Side-chain changes in a minibinder against TMV resistance protein N-like

The starting design is an 88-residue helical minibinder that the modelling cannot place on its target with confidence. That target is TMV resistance protein N-like from Myrtoideae, possibly a single domain of it. All structures and binding effects described here are computed, and none is measured.

Target sequence: MASSSKPKKIYDVFLSFRGTDVRHNFVGHLYQALDRIGIYTFRDSEELKKGHNLSTLMKAIEESSIAIIVFSENYASSQWCLTEIAKIMECKEQKNITVLPVFYKVNPNEVRGGRNSYKIAMAEHESKFKKDSDKLKRWKEALLDAGNLSGWHLNDG

Starting design: MKKKYPPFQFEPLTEEQKKILRPEVRSRLEAVMEEFNGVEINDEQFSKFLDEMREIKKLGLTVLEKFIIFQLALAVVMRYKENKEDNQ

Predicted starting complex, target first:
């Protein structure tokens, strides 16, 4: 008897990224390569978000075998990205997804330690949400945990 | 070209990766890796690499095999992207 709480896997890969940082160069090339190889990829982008709701996004993450998180300078400034990473890391804790971080011109310690642009972004969210402690805590924990994973680095020199 | 990179080289497959890959998949993957070690990743070579990896995918890969394939593809994408940025 299969559990109804464990969804089928539809996507090979879910891409989480900040489109303004990486859509037209790195993520565009990555998606093209994955698609050309035949790896079925859900690519979350600002254009796609205009036509989708939160439940569709959460379901796509649950239905993915691998999540690739492209951490860039402005990743944490996006509430959408933070909502994605919180769900991705929840699924990882449940052993329902494999996570691969890509540190695109950012150091992992900025991500996990909340430094530089990540510190600024989280401070702004704290101000806007009047200390919604559950949401902010989940976002911070997700960044910490994902920032501690082994991953790929691009020009972090 | 204003910036030089060392010749492209894949990181060798780890012993764990070799155990994950079924023999037929591993053999074909290693052949592709050998073909592209030392190669300049221009548009033509990038397209050729992707086509060859697609042929490997046709073997019907496990999730873990797809993960390994993805990591190798990512390395090539990163070098290709660096070349495109330096030439723009």
């Amino acid at each position: 008897m299969a559990s109804s709480s464990k969804p089928k896997k539809i996507y090979d890969v879910f891409l989480s990224f900040r489109g303004t940082d990486v859509r037209h160069n790195f993520v565009g090339h990555l998606y093209q390569a994955l698609d050309r190889i035949g790896i079925y990829t859900f690519r979350d982008s600002e254009e796609l978000k205009k036509g989708h709701n939160l439940s569709t996004l959460m379901k796509a993450i649950e239905e993915s075998s691998i999540a690739i998180i492209v951490f860039s300078e402005n990743y944490a400034s996006s509430q959408w990205c933070l909502t994605e990473i919180a769900k991705i890391m929840e699924c990882k804790e449940q052993k329902n997804i494999t996570v691969l971080p890509v540190f695109y011109k950012v150091n992992p310690n900025e991500v996990r330690g909340g430094r530089n642009s990540y510190k600024i972004a989280m401070a702004e969210h704290e101000s806007k949400f009047k200390k919604d402690s559950d949401k902010l805590k989940r976002w911070k924990e997700a960044l910490l945990d994902a920032g501690n994973l082994s991953g790929w680095h691009l020009n972090d020199g | 070209m204003k910036k030089k990179y060392p010749p492209f080289q894949f990181e060798p497959l780890t012993e764990e990766q070799k155990k994950i890959l079924r023999p037929e998949v591993r053999s074909r993957l290693e052949a592709v890796m050998e073909e592209f070690n030392g190669v300049e990743i221009n548009d033509e070579q990038f397209s050729k690499f992707l086509d060859e990896m697609r042929e490997i995918k046709k073997l019907g890969l496990t999730v873990l095999e797809k993960f390994i394939i993805f990591q190798l593809a990512l390395a090539v994408v990163m070098r290709y992207k660096e070349n495109k940025e330096d030439n723009q």

Each step makes its changes in the running best, which at first is the starting design.

Step 1. What does K66R+L74D, in the binder's fourth helix, do?

Result: The variant ranks worse and is set aside. Neither design has a reliable placement, so contacts cannot explain why. Swapping a hydrophobic leucine for a charged aspartate may be costly, but the two changes are not separated here.

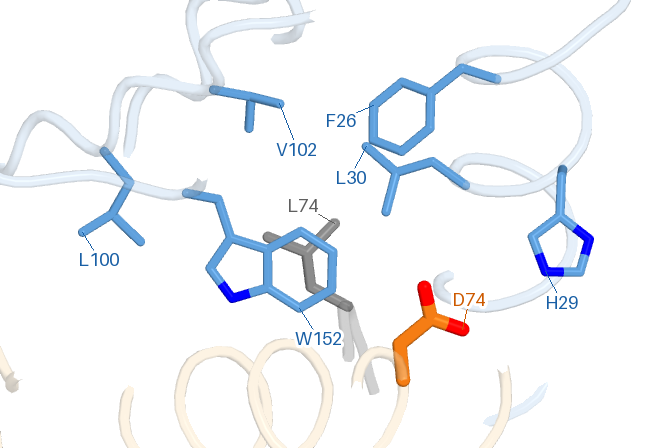
L74D, with the old side chain gray, the new one orange, and target residues including Phe26, Leu30 and Trp152 blue. In every panel, a dashed line is a polar contact in that particular model; the text counts only contacts that most of the models share.

Step 2. How does L50F+D51S, in the third helix, fare?

Result: Predicted binding is reduced, so the start remains the running best. One change adds bulk and the other removes a negative charge. With the placement still uncertain, neither can be singled out.

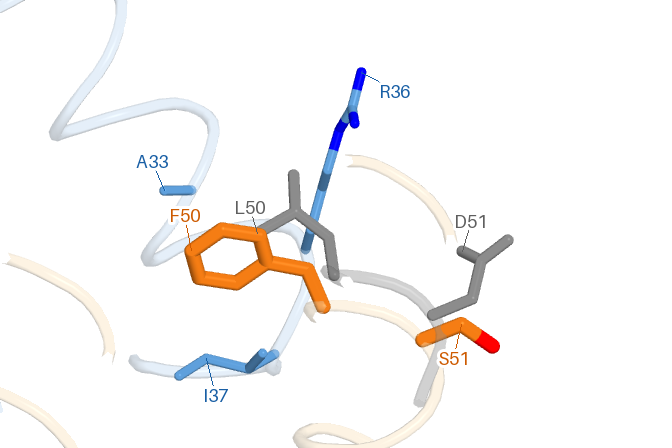
L50F+D51S beside target Ala33, Arg36 and Ile37.

Step 3. What follows from F67A in the fourth helix?

Result: The modelled interface improves, and F67A is carried forward. The binder now takes a definite position, with its Ala67 just grazing target Ile66 and Leu100. The phenylalanine ring was probably too large to let the helix settle there.

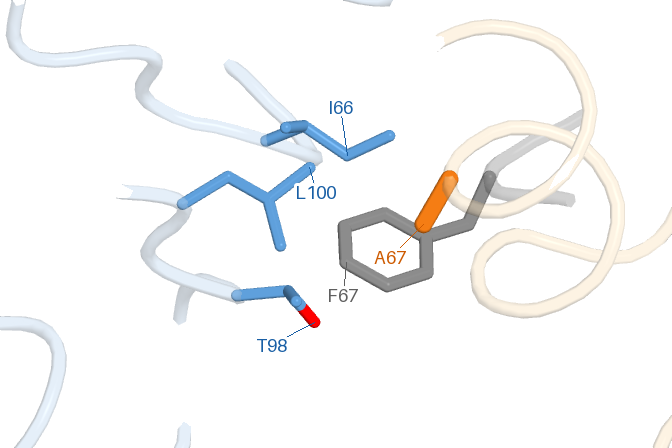
F67A with target Ile66, Thr98 and Leu100.

Step 4. Does L74I, further along that helix, make a difference?

Result: Predicted binding is greatly improved, giving a new running best. Binder Leu74 lies against target Phe26 and Trp152, while isoleucine keeps both and adds Leu30 and Val102. Its branch nearer the backbone seems to fit this hydrophobic patch better. Among other adjustments, binder Phe70 leaves target Leu30 and meets Val13 and Ile39.

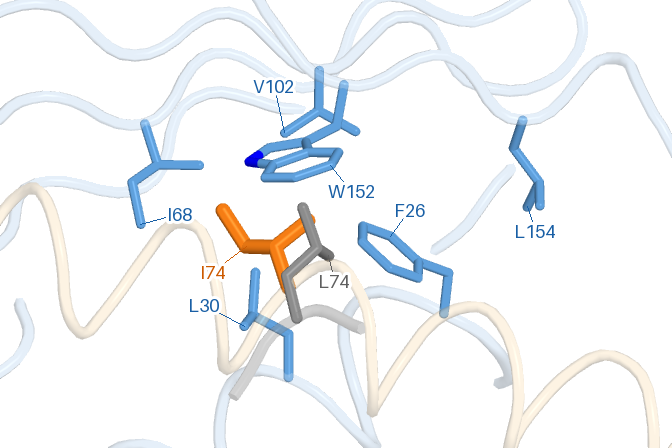
L74I among target Phe26, Leu30, Val102 and Trp152.

Step 5. What about its neighbour, with A75I?

Result: Predicted binding is essentially unchanged, and the change is not kept. Binder Ala75 touches target Trp152, and isoleucine also reaches Leu154. The extra hydrophobic contact appears to add little.

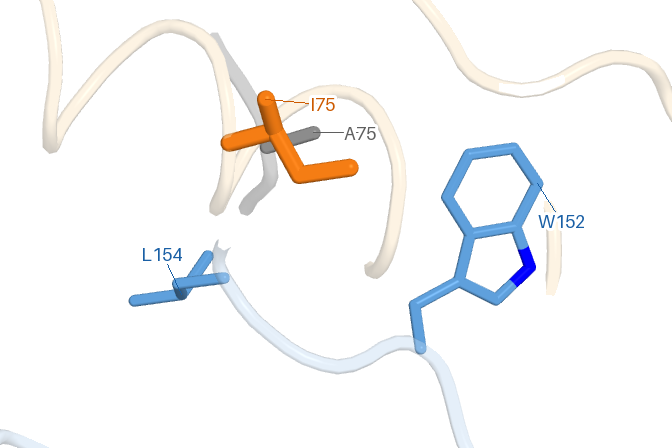
A75I beside target Trp152 and Leu154.

Step 6. How does the fourth helix respond to F70D?

Result: The modelled interface deteriorates sharply, and the change is dropped. Binder Phe70 nestles among target Val13, Leu34, Ile39, Ile66 and Ile68. Aspartate retains only Ile39 and brings its negative charge near target Asp12. The binder shifts, losing third-helix contacts with target Ala33, Arg36 and Ile37. Lost hydrophobic burial and charge repulsion probably both contribute.

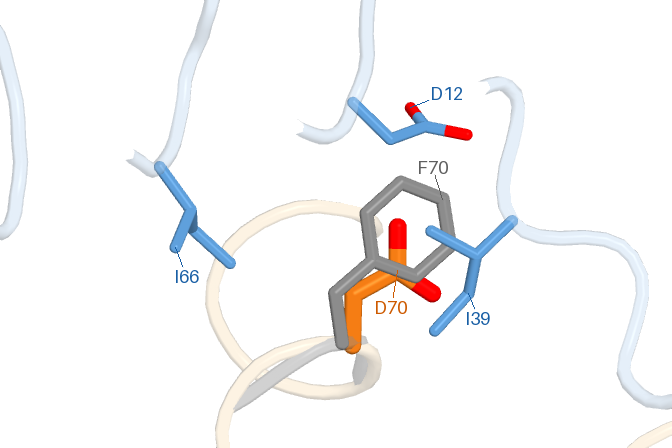
F70D with target Asp12, Ile39 and Ile66, the old binder overlaid on the new pose.

Step 7. What is the effect of V77Y, also in the fourth helix?

Result: It is predicted to be severely damaging, so valine stays. Binder Val77 rests against target Phe26, His29 and Leu30, whereas the tyrosine variant can no longer be placed reliably. This suggests too little room for a large ring.

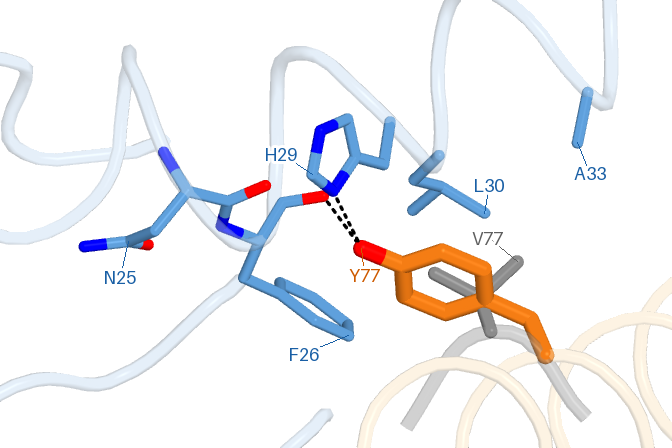
V77Y near target Phe26, His29 and Leu30.

Step 8. What happens with D51L in the third helix?

Result: The design ranks worse and is discarded. Binder Asp51 forms a salt bridge with target Arg36, while leucine finds no lasting partner. Losing that charge pair is the likely cost.

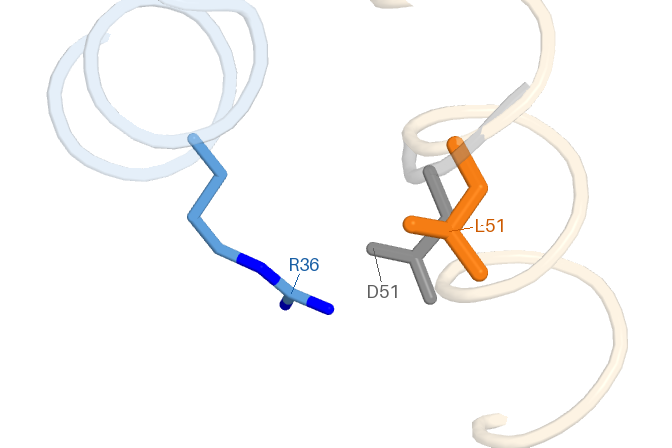
D51L with target Arg36.

Step 9. How does A67V+E85P, both in the fourth helix, compare?

Result: The pair is predicted to be tolerated, without gain, and is not adopted. Binder Ala67 lightly brushes target Ile66, Thr98 and Leu100, and valine is similarly loose against Ser65, Ile66 and Thr98, although the binder shifts. Position 85 of the binder has no stable target contact either way, and lying near the chain's end may soften proline's usual disruption of a helix.

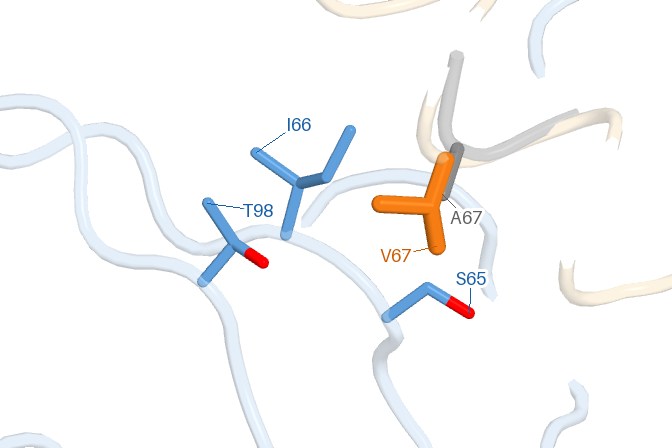
A67V with target Ser65, Ile66 and Thr98, the old binder overlaid on the new pose.

Step 10. What comes of K66R+F70I?

Result: Predicted binding is improved, and both changes join the running best. Binder Arg66 preserves lysine's salt bridge to target Asp12. Binder Ile70 keeps contact with target Leu34, Ile39 and Ile68, gives up Val13 and Ile66, and gains Leu100. A compact aliphatic side chain may suit this hollow better than a ring, though this step cannot divide the credit.

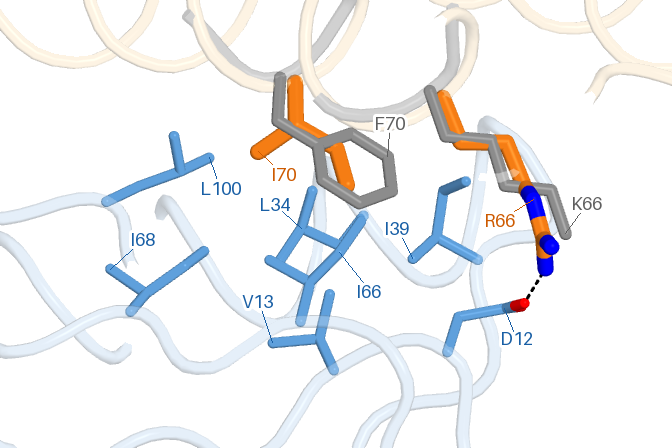
K66R+F70I with target Asp12, Leu34, Ile39, Ile68 and Leu100.

Step 11. Where does R66Y leave the design?

Result: It ranks worse, so arginine stays. Binder Tyr66 lies against target Asp12 and Ile39 but cannot form arginine's salt bridge with Asp12. Surface contact apparently does not make up for the missing positive charge.

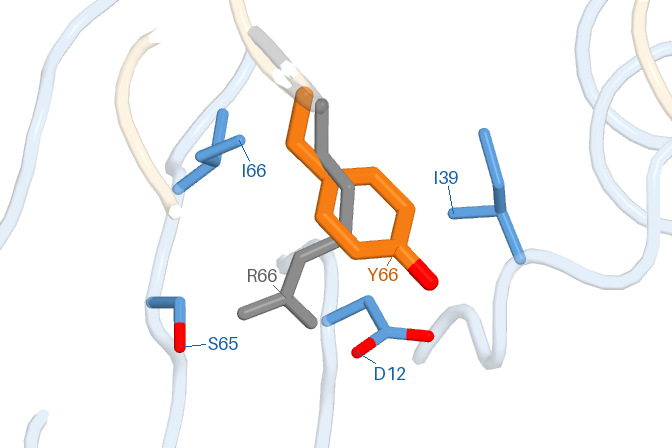
R66Y with target Asp12, Ile39, Ser65 and Ile66.

Step 12. What does L50I+V77Y do across the third and fourth helices?

Result: Predicted binding is reduced, and neither change is kept. Binder Ile50 meets target Ala33, Arg36 and Ile37, as leucine does. Binder Tyr77 keeps valine's neighbours and adds hydrogen bonds to the backbone of target Phe26 and Leu30. However, the binder moves, its Val63 leaving target Ser65 and Ile66 and its Ile70 leaving target Leu34. Step 7 makes tyrosine the likelier cause.

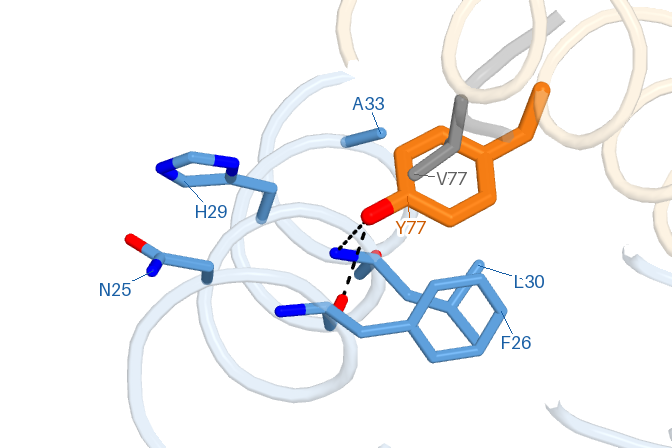
V77Y with target Asn25, Phe26, His29, Leu30 and Ala33.

Step 13. Does A75S alter the picture?

Result: The ranking is about level, and the running best stands. Binder Ala75 has no persistent target contact in this design, while serine touches target Trp152. Together with step 5, this suggests a permissive position at the edge of the interface.

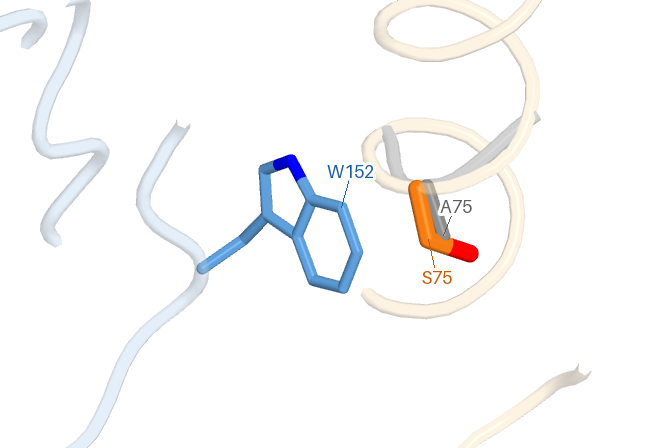
A75S beside target Trp152.

Step 14. How does R66K+I70L fare?

Result: Predicted binding is about the same, so the pair is not carried forward. Binder Lys66 still forms the salt bridge with target Asp12. Binder Leu70 keeps target Ile39 and Leu100, trading Leu34 and Ile68 for Ile66. Since a lysine version matches the running best, the gain in step 10 may owe more to replacing phenylalanine than to introducing arginine.

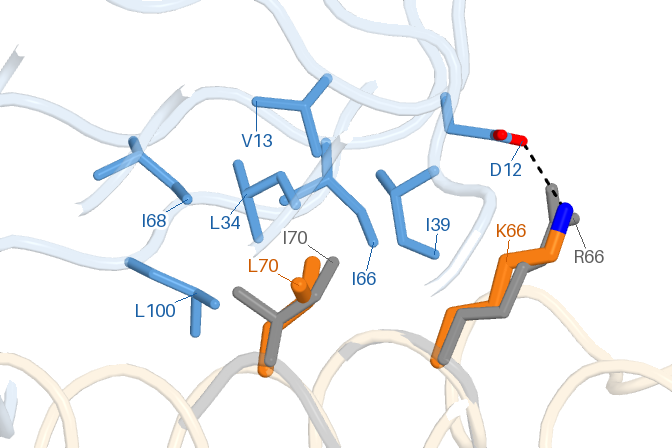
R66K+I70L with target Asp12, Ile39, Ile66 and Leu100.

Step 15. What about I69L in the fourth helix?

Result: The modelled interface holds steady, and isoleucine stays. Binder Ile69 only skims target Ile37 and Ile39. Leucine sits more firmly against target Ile37, with no evident benefit.

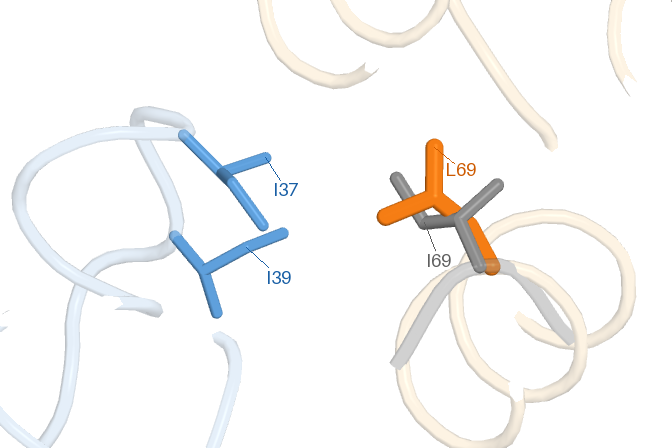
I69L beside target Ile37 and Ile39.

Step 16. What follows from F46L in the third helix?

Result: The change is predicted to be tolerated but is not taken up. Binder Phe46 makes only glancing contact with target Ala33, and leucine makes none that lasts. The ring therefore seems to contribute little to the interface.

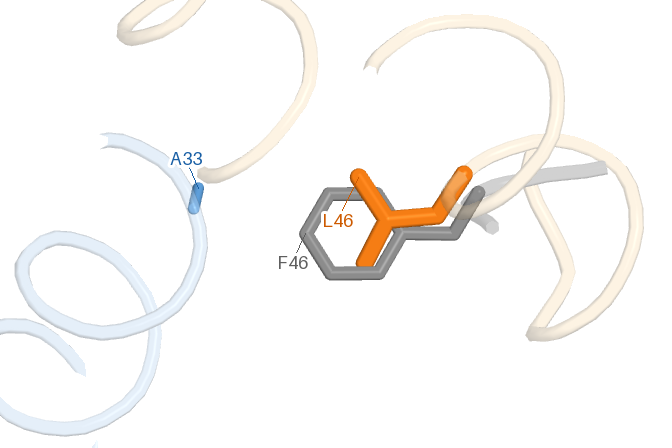
F46L with target Ala33.

Step 17. How does K57N+M78E, in the third and fourth helices, compare?

Result: Predicted binding is effectively unchanged, as is the running best. Binder Asn57 loses lysine's contact with target Ile39, but still touches Ile37 and hydrogen-bonds to the Gly38 backbone, adding a bond to the Ile37 backbone. Binder Met78 rests on target Phe26 and Tyr104, whereas glutamate scarcely reaches Phe26. Binder Arg66 also gains contact with target Asp12 and Ile66. The changes may each be mild, or they may offset one another.

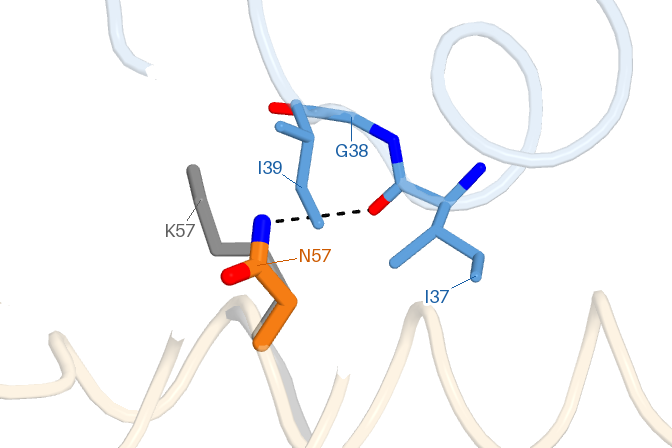
K57N with target Ile37, Gly38 and Ile39.

The best design overall is the one from step 10, carrying K66R+F67A+F70I+L74I. It ranks far better than the start, and its interface is predicted with confidence.

Final design: MKKKYPPFQFEPLTEEQKKILRPEVRSRLEAVMEEFNGVEINDEQFSKFLDEMREIKKLGLTVLERAIIIQLAIAVVMRYKENKEDNQ

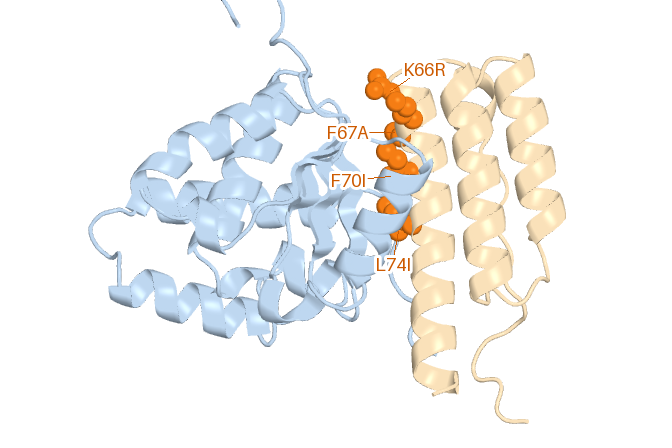
The whole final complex, with the target pale blue, the binder pale orange and the side chains that differ from the start as orange spheres.

For this target, the predictions favor a helix that presents medium-sized aliphatic side chains to a hydrophobic surface formed by helix and strands. Binder Ile70 fits among target Leu34, Ile39, Ile68 and Leu100, and leucine appears workable there too. Binder Ile74 meets target Leu30, Ile68 and Val102, and is strongly preferred to leucine. Binder Val77 covers target Phe26, His29 and Leu30, while a small residue at binder position 67 seems to let the helix sit close.

Around that core, the predictions favor complementary charges: arginine or lysine at binder position 66 for target Asp12, and aspartate at binder position 51 for target Arg36. Binder Leu50, Met53, Arg54 and Lys57 surround target Ile37 in the model, though none is varied alone. Binder positions 46, 69 and 75 accept the changes tried without gain. The choices to avoid, according to the predictions, are large rings at binder positions 67 and 77, a negative charge at 70 and probably 74, and uncharged replacements that break either salt bridge.